Mutations in a minibinder against a Poribacteria DUF721 domain-containing protein

Target, the DUF721 protein or one domain of it: MMQYKNTKKNLTEFQSAVVEVYRQQLAKYLPGVDILDAFATDGIIQVRLNDAAMRDFATGKRVVRLAIKVEDQFNVTLLPHVIPHEN

Starting binder: SEEREEVEELLIQIISLIQKIIIEIEDGPIADVRDKIDRRLPILPRLIDKFPAMAGDEDDEEIRELQYLMSSLYEKLKRLLEEAIAEEEND

Here is the predicted structure of the unmutated complex.
């Protein structure tokens, strides 16, 4: 039972606040892009997004740019899961 | 399968982090983002080094190929960073 099912951990209160700021930024600048899940892995705040984030290249870039601004504001590593659609 | 899902999650993390660093390099200037990139770039080899554990005790050719591909992307990212630094120094 000590087998690690995954590296995912529940967010701390601080990390949850960071994710909430990111959610608000997405809602403001990229309506339609929604957070499906958020967790911590290896000290990195991971954010899973709906398909709208991955449907075109420009949107994926904006999703990442918003995350970078939040990272800078809170001095964290915040990683939205976005895969470029172009290829 | 749970093993395939773990591999896919690792690939997503690696590719997403590479994309984020590329965007930071492109948006620059490098002098403003260099310290952030230097702190985050080493995360990539740590993630890539997780691939052998996903094969378990068995030799898995697909896992080896994925690790090689991700390592190749990491090397290209480092070269991109070196080029961006060189271009800024010539301004």
């Amino acid at each position: 039972m000590m087998q690690y099912k995954n590296t995912k951990k529940n967010l701390t209160e601080f990390q949850s606040a960071v994710v909430e700021v990111y959610r608000q930024q997405l809602a403001k600048y990229l309506p339609g892009v929604d957070i499906l899940d958020a967790f911590a892995t290896d000290g990195i705040i991971q954010v899973r997004l709906n398909d709208a984030a991955m449907r075109d290249f420009a949107t994926g870039k904006r999703v990442v740019r918003l995350a970078i601004k939040v990272e800078d504001q809170f001095n964290v590593t915040l990683l939205p899961h976005v895969i470029p659609h172009e290829n | 399968s749970e093993e395939r899902e773990e591999v896919e999650e690792l690939l997503i993390q690696i590719i997403s982090l590479i994309q984020k660093i590329i965007i930071e390099i492109e948006d620059g200037p490098i002098a403003d983002v260099r310290d952030k990139i230097d702190r985050r770039l080493p995360i990539l080899p740590r993630l890539i080094d997780k691939f052998p554990a996903m094969a378990g005790d068995e030799d898995d050719e697909e896992i080896r190929e994925l690790q090689y591909l991700m390592s190749s992307l990491y090397e290209k990212l480092k070269r991109l960073l070196e080029e961006a630094i060189a271009e800024e120094e010539n301004d």

Nothing here was measured in a laboratory; all structures and outcomes are computed predictions.

Trial 1 makes three mutations in the binder, S16->Y, I23->K and K36->R. On binder helix 1, S16 rests on target L79 and hydrogen-bonds to the backbone of V82, while I23 lies against target K61 and V64. On helix 2, K36 forms a salt bridge with target D72. It would seem that these mutations leave predicted affinity far lower, with no reliable placement of the binder. Tyrosine may be too bulky for position 16, and lysine may be repelled by target K61, but neither is tested alone.

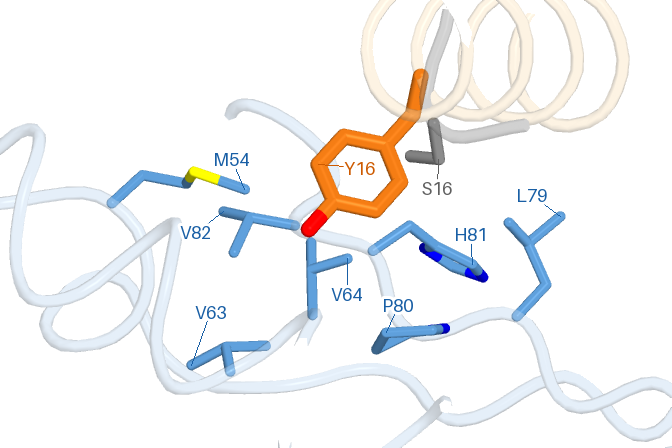
S16->Y near target L79, H81 and V82, with the old side chain in gray, the new one in orange and target residues in blue. Here and below, any dashes link polar atoms that lie close in one sampled model; a bond that most other predictions lack is treated as absent in the text.

Trial 2 combines Q13->Y, Q19->F and I23->Y on helix 1. Q13 touches target Q46, Q19 touches target P84, and I23 meets target K61 and V64. Basically, the set pushes predicted binding sharply downward, and the complex becomes uncertain. Three new aromatic rings on one helix may crowd the interface, although the responsible position cannot be identified.

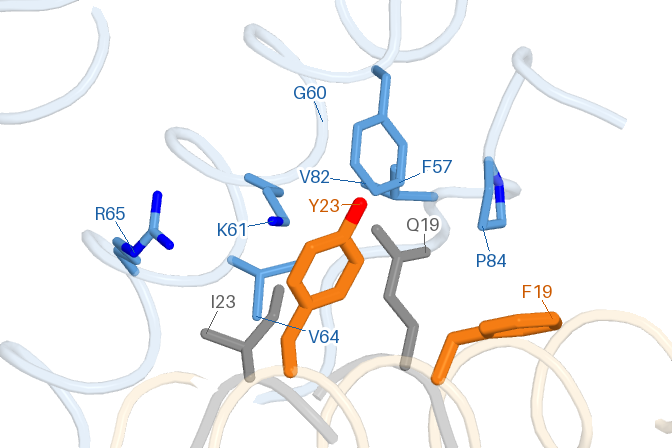
I23->Y and Q19->F, overlaid on the earlier pose, near target K61, V64 and P84.

Trial 3 tests I12->T alone. This helix 1 isoleucine packs against H81 and I83 in a target loop. It seems that the variant binds much less strongly in the model than the best design so far, and it has no dependable pose. Threonine is smaller and more polar, so the loop probably needs the hydrophobic cover that isoleucine supplies.

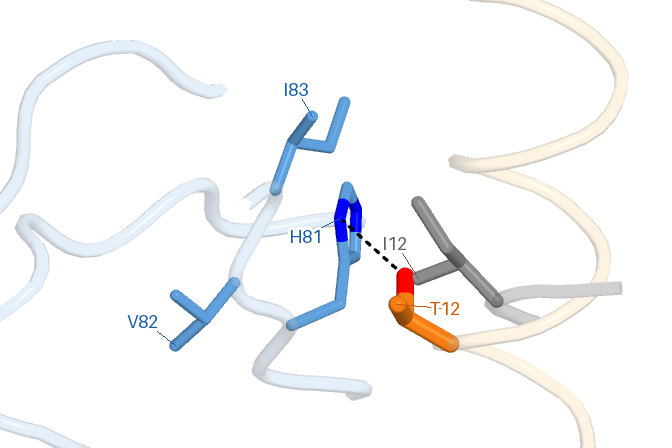
I12->T beside target H81, V82 and I83.

Trial 4 introduces Y74->F on helix 3, where the tyrosine has no lasting contact with the target. In our computational screen, this mutation is predicted to strengthen binding greatly, and it is carried forward. F74 does not reach the target either, but elsewhere binder Q13 gains a hydrogen bond to target Q46, K20 one to the backbone of target L78, and R40 a salt bridge with target D72. Removing the hydroxyl may improve packing within the binder and thereby settle its binding face.

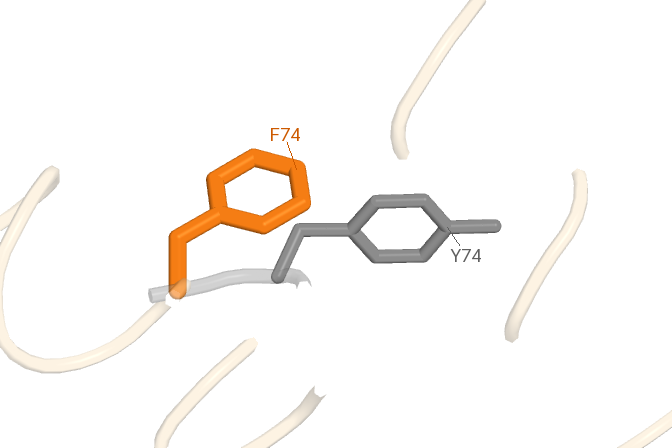
Y74->F, with no target residue near enough to draw.

Trial 5 brings together I23->V, S71->E and S72->E. I23 lies on target K61 and V64, whereas the two helix 3 serines make no regular target contact. Scoring against the target places the variant's predicted binding below the best design so far. V23 keeps both partners and the glutamates find none. Binder K20 and L69 gain packing against target E71 and P84, respectively, while K36 and R40 lose packing against target D72 and E71. These small exchanges do not clearly explain the decline.

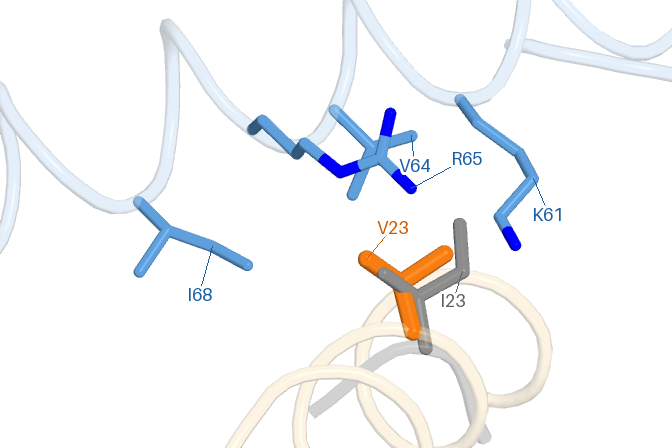
I23->V among target K61, V64, R65 and I68.

Trial 6 takes S72->E by itself, again replacing a binder serine with no consistent target partner. It would seem that this leaves computed affinity much lower, without a trustworthy complex. Contacts offer no explanation. Glutamate may disturb the binder's own helices, though the milder loss in trial 5 suggests that its cost depends on the accompanying residues.

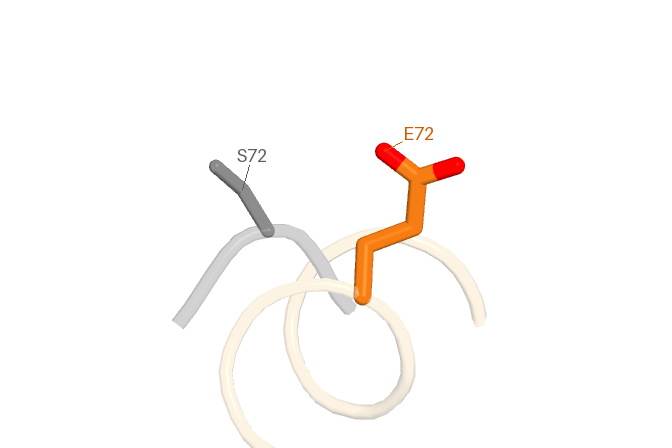
S72->E overlaid on the earlier pose, with no target residue close enough to show.

Trial 7 applies E6->R, L17->M and E26->A to helix 1. E6 grazes target K5, L17 packs against target L79, and E26 is just within reach of target K61. Basically, these mutations drive predicted binding far downward and leave the binder's position unresolved. Two acids near target lysines disappear, one replaced by a positive charge, so poorer charge matching is plausible. The more flexible methionine could also contribute.

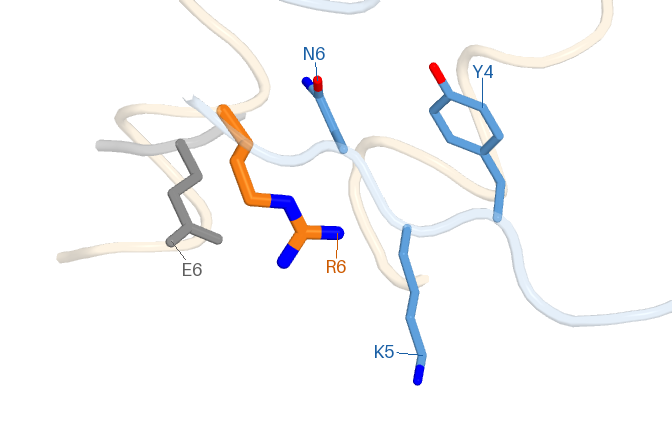
E6->R near target Y4, K5 and N6.

Trial 8 comprises E3->Q, S16->D and I43->A. E3 has no stable target contact, S16 meets target L79 and the V82 backbone, and I43 on helix 2 covers target strand residues I44 and T77. It seems that this variant is predicted to bind far more weakly than the best design so far, with no well-defined pose. Burying an aspartate beside target L79 would be costly, and alanine would leave the strands less covered; either could account for the result.

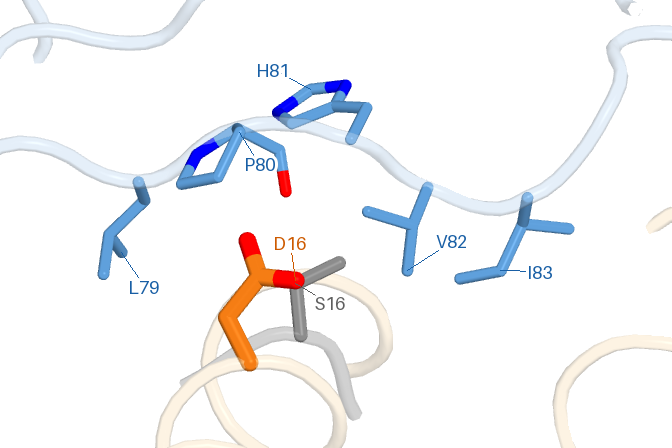
S16->D beside target L79, H81 and V82.

Trial 9 makes the single mutation L17->D, at the helix 1 leucine that rests on target L79. In our computational screen, it is predicted to weaken binding severely, and no convincing complex forms. The likely reason is that a short, charged side chain, which also favors helices less, cannot replace a contact between two leucines.

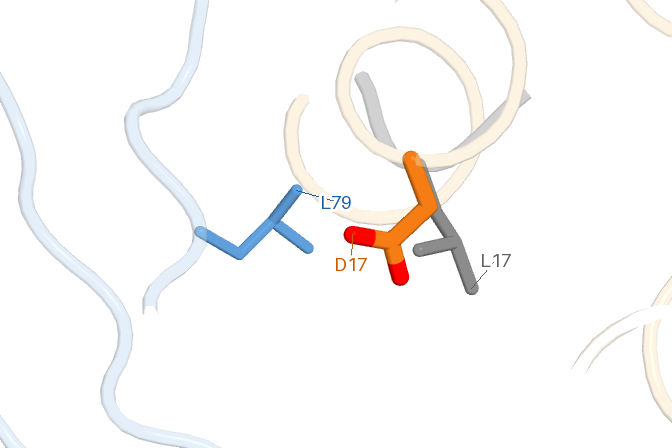
L17->D, overlaid on the earlier pose, next to target L79.

Trial 10 changes all three helices through D27->E, K50->Q and L73->D. D27 and K50 form salt bridges with target R65 and D42, respectively, and L73 packs against target P84. Scoring puts the variant's predicted binding far below the best design so far, and its placement is unreliable. Glutamine cannot keep the salt bridge, and aspartate brings charge to a nonpolar contact, but their separate costs are unknown.

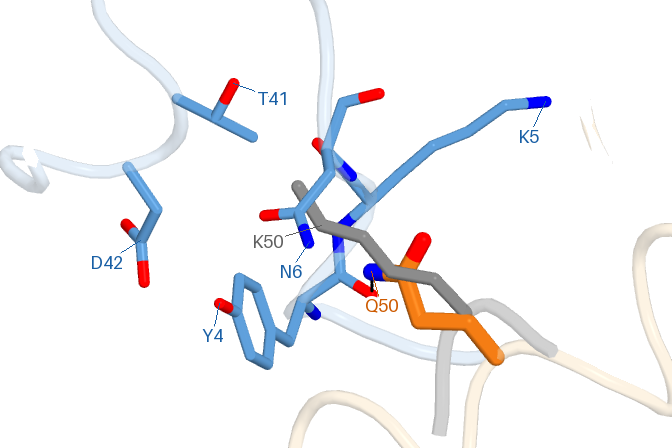
K50->Q near target Y4, T41 and D42.

Trial 11 tests S16->R, E26->D and P52->E. S16 contacts target L79 and V82, E26 brushes target K61, and P52 on helix 2 has no persistent target contact. It would seem that the combination leaves predicted affinity far lower, again without a settled pose. Tyrosine, aspartate and arginine at position 16 have now all accompanied large losses. This suggests a tight site that excludes bulk and charge, although each came with other mutations.

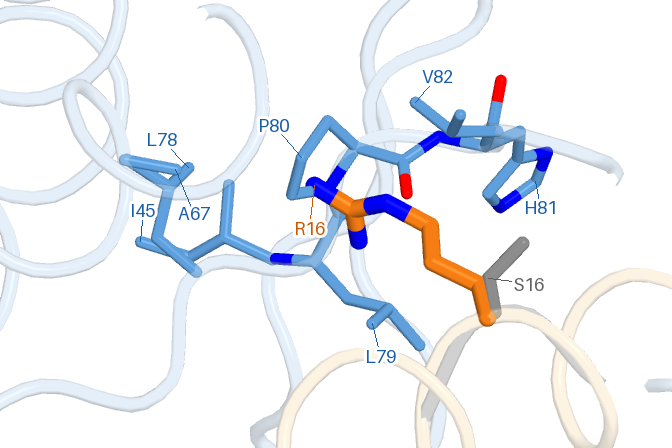
S16->R, overlaid on the earlier pose, among target L78, L79, H81 and V82.

Trial 12 combines Q19->F, S71->E and E75->S. Q19 touches only target P84, and the two helix 3 residues have no regular target partners. Basically, the set pushes predicted binding upward, and all three mutations are carried forward. F19 spreads across target F57, K61, V64, V82 and P84, while binder E71 and S75 stay out of contact. The ring filling this largely hydrophobic patch is the likeliest explanation, though it is not isolated. The loss in trial 2 therefore probably involved the other mutations or the earlier background.

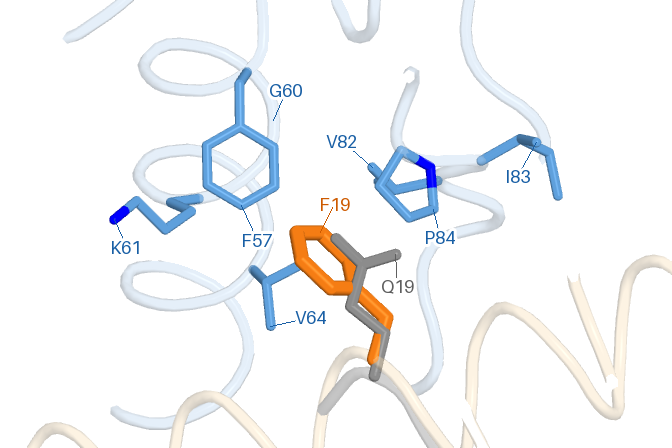
Q19->F among target F57, K61, V64, V82 and P84.

Trial 13 introduces L17->Y, F19->L and D27->E. L17 rests on target L79, F19 spans the patch from target F57 to P84, and D27 pairs with target R65. It seems that the variant binds much less strongly in the model than the best design so far. Y17 still meets L79, and E27 forms salt bridges with both target K61 and R65, but L19 retains only target V82 and P84. Reduced coverage at position 19, or crowding by tyrosine at 17, may outweigh the extra salt bridge.

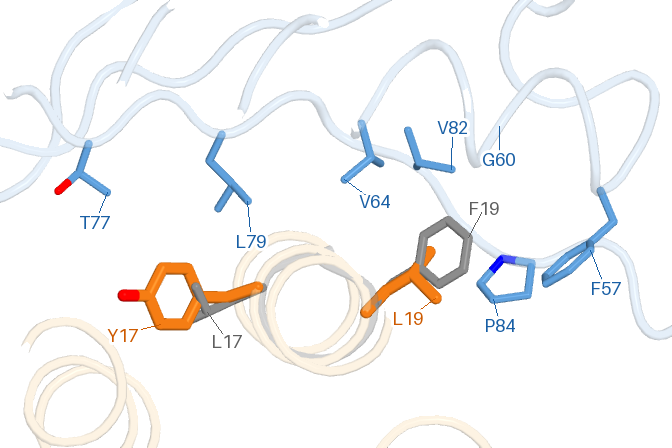
F19->L and L17->Y near target F57, V64, L79, V82 and P84.

Trial 14 tests L69->V on helix 3, where the leucine lightly touches target I83 and P84. In our computational screen, this is predicted to leave binding about unchanged, and leucine is retained. V69 only grazes I83. The contact is probably too peripheral in this design for a shorter hydrophobic side chain to matter.

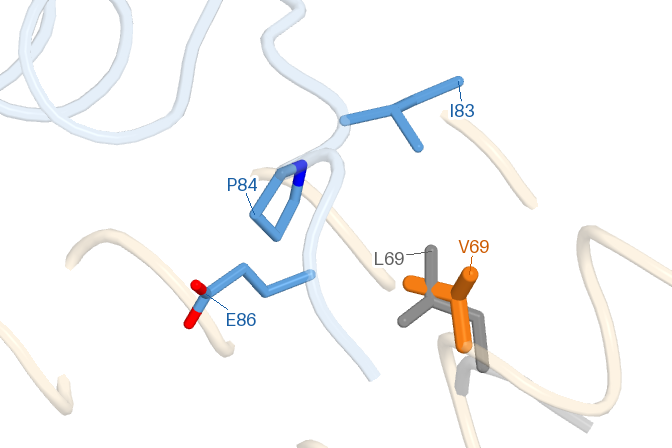
L69->V near target I83, P84 and E86.

Trial 15 makes F19->W, E24->D and L66->F. F19 occupies the hydrophobic patch, E24 lies on target I68 near the like-charged target E71, and L66 on helix 3 has no sustained target contact. Scoring places predicted binding far below the best design so far. W19 loses target V64, D24 hardly reaches I68, and F66 finds no partner. Binder I12 and L73 also lose target I83 and P84, although K20 gains packing on target E71 and E26 a salt bridge with target K61. The larger rings may displace the binder from the target loop, and the shorter acid may add to the loss.

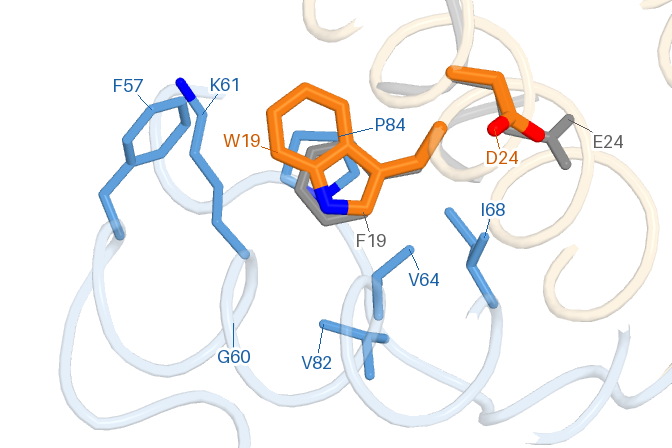
F19->W and E24->D near target F57, V64, I68 and P84.

Trial 16 combines S16->A, F19->Y and P52->I. S16 touches target L79 and H81 and hydrogen-bonds to the V82 backbone, F19 covers the hydrophobic patch, and P52 has no lasting target partner. It would seem that these mutations leave predicted affinity higher, and all three are carried forward. A16 keeps its packing without the hydrogen bond, Y19 shifts to target V82, I83 and P84, and I52 stays out of contact. Target I83 gains packing from binder L69 and loses it from I12. Alanine may suit the tight site, and replacing serine and proline may stabilize the helices, but the credit cannot be divided.

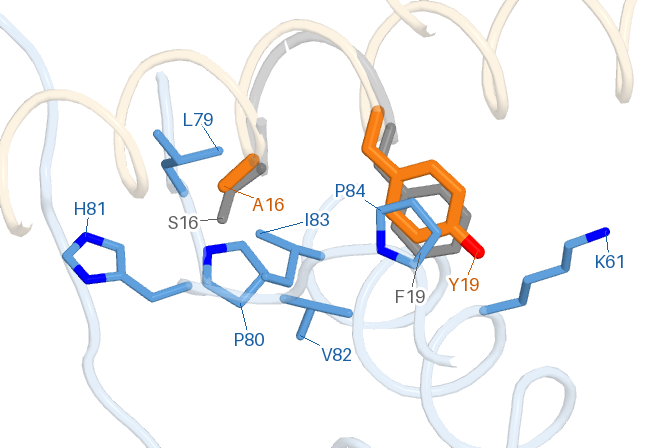
F19->Y and S16->A along target L79, H81, V82, I83 and P84.

Trial 17 applies L11->I, Y19->F and L81->R. Y19 lies along target V82, I83 and P84, while binder L11 and L81 make no consistent target contact. Basically, the set moves predicted binding downward. F19 adds target F57 and V64, and binder Q13 reaches target H81, but K36 loses its salt bridges with target E71 and D72. Broader contact at position 19 thus does not guarantee a gain. The two leucine mutations, still away from the target, may disturb the fold, so this does not establish that tyrosine outperforms phenylalanine.

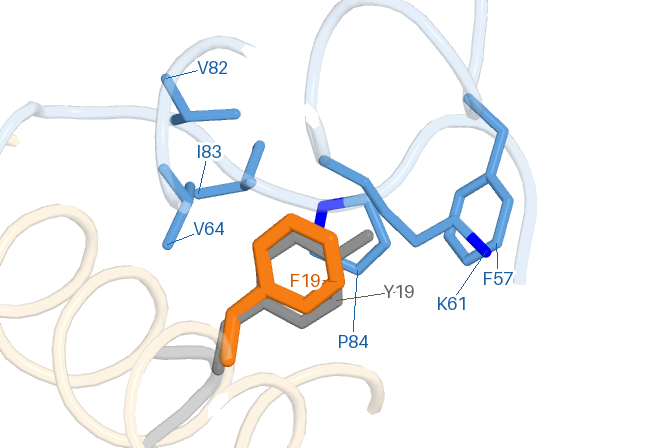
Y19->F among target F57, V64, V82, I83 and P84.

Trial 18 tests Y19->G, I23->T and M54->A. Y19 covers target V82 to P84, I23 meets target K61 and V64, and M54 on helix 2 rests on target Y4. It seems that this variant is predicted to bind far less strongly than the best design so far, with no credible pose. Each mutation removes nonpolar surface from a contact, and glycine may also loosen helix 1.

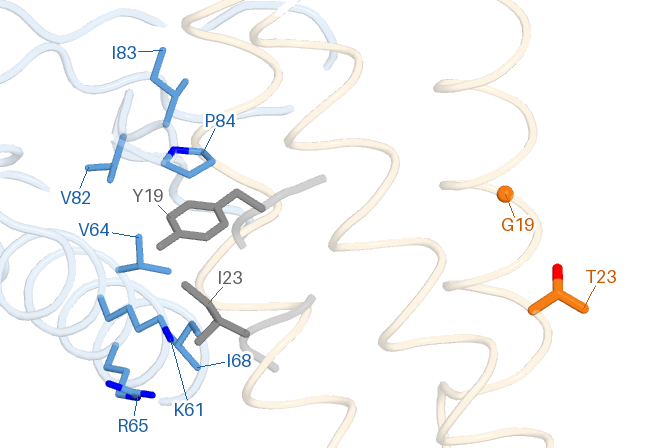
Y19->G and I23->T, overlaid on the earlier pose, near target K61, V64, V82 and P84.

Trial 19 makes I15->K, I22->Y and Y68->E. I15 on helix 1 packs against target I83, whereas binder I22 and Y68 have no regular target partners. In our computational screen, the set is predicted to weaken binding greatly. K15 still touches I83, and Y22 and E68 remain out of contact. Binder I12 regains target I83, Y19 exchanges I83 for target V64, and K36 loses its pairing with target E71. A charge beside I83 or altered packing within the binder could be responsible.

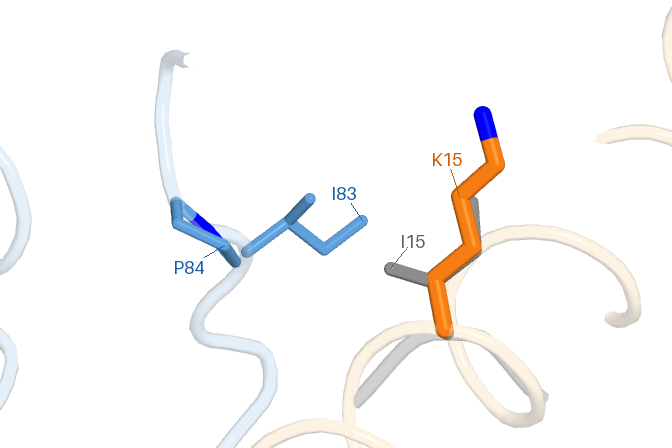
I15->K beside target I83 and P84.

The best design overall comes from trial 16 and carries S16->A, Q19->Y, P52->I, S71->E, Y74->F and E75->S. Its interface is modelled with confidence, and its predicted binding is far stronger than that of the starting binder.

Final binder: SEEREEVEELLIQIIALIYKIIIEIEDGPIADVRDKIDRRLPILPRLIDKFIAMAGDEDDEEIRELQYLMESLFSKLKRLLEEAIAEEEND

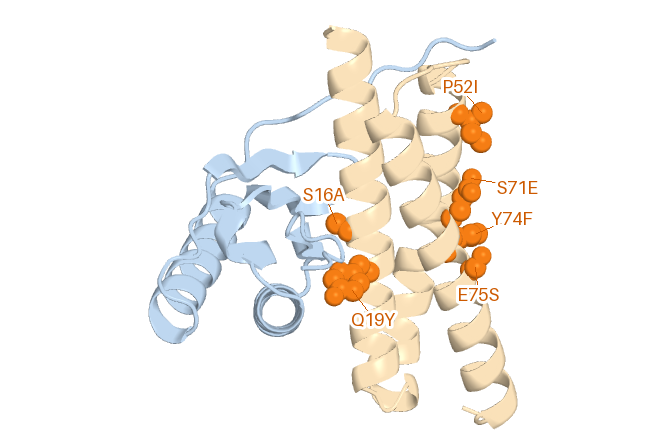
The final complex, with the target in pale blue, the binder in pale orange and side chains that differ from the start as orange spheres.

For this target, the predictions favor a mostly nonpolar face on binder helix 1, laid against target L79, the H81 to P84 loop and V64. Single mutations support hydrophobic residues at binder positions 12 and 17, where threonine and aspartate, respectively, are very costly. Combined mutations point to a small, uncharged residue at 16, tyrosine or phenylalanine at 19, and isoleucine at 15 and 23. Binder I43, M54 and L73 extend the packing to target I44, Y4 and P84, while position 69 accepts leucine or valine.

Around this center, the favored design matches the target's charges, although none of these pairs is tested alone. Binder K20, K36 and R40 face the acidic target E71 and D72, K50 pairs with target D42, and binder E9 and D27 meet target K8 and R65. The predictions argue against bulk or charge at 16, against leucine, tryptophan or glycine at 19, and against charge in the nonpolar contacts. They also favor care away from the interface, where phenylalanine at binder position 74 brings a large computed gain and glutamate at 72 a large computed loss.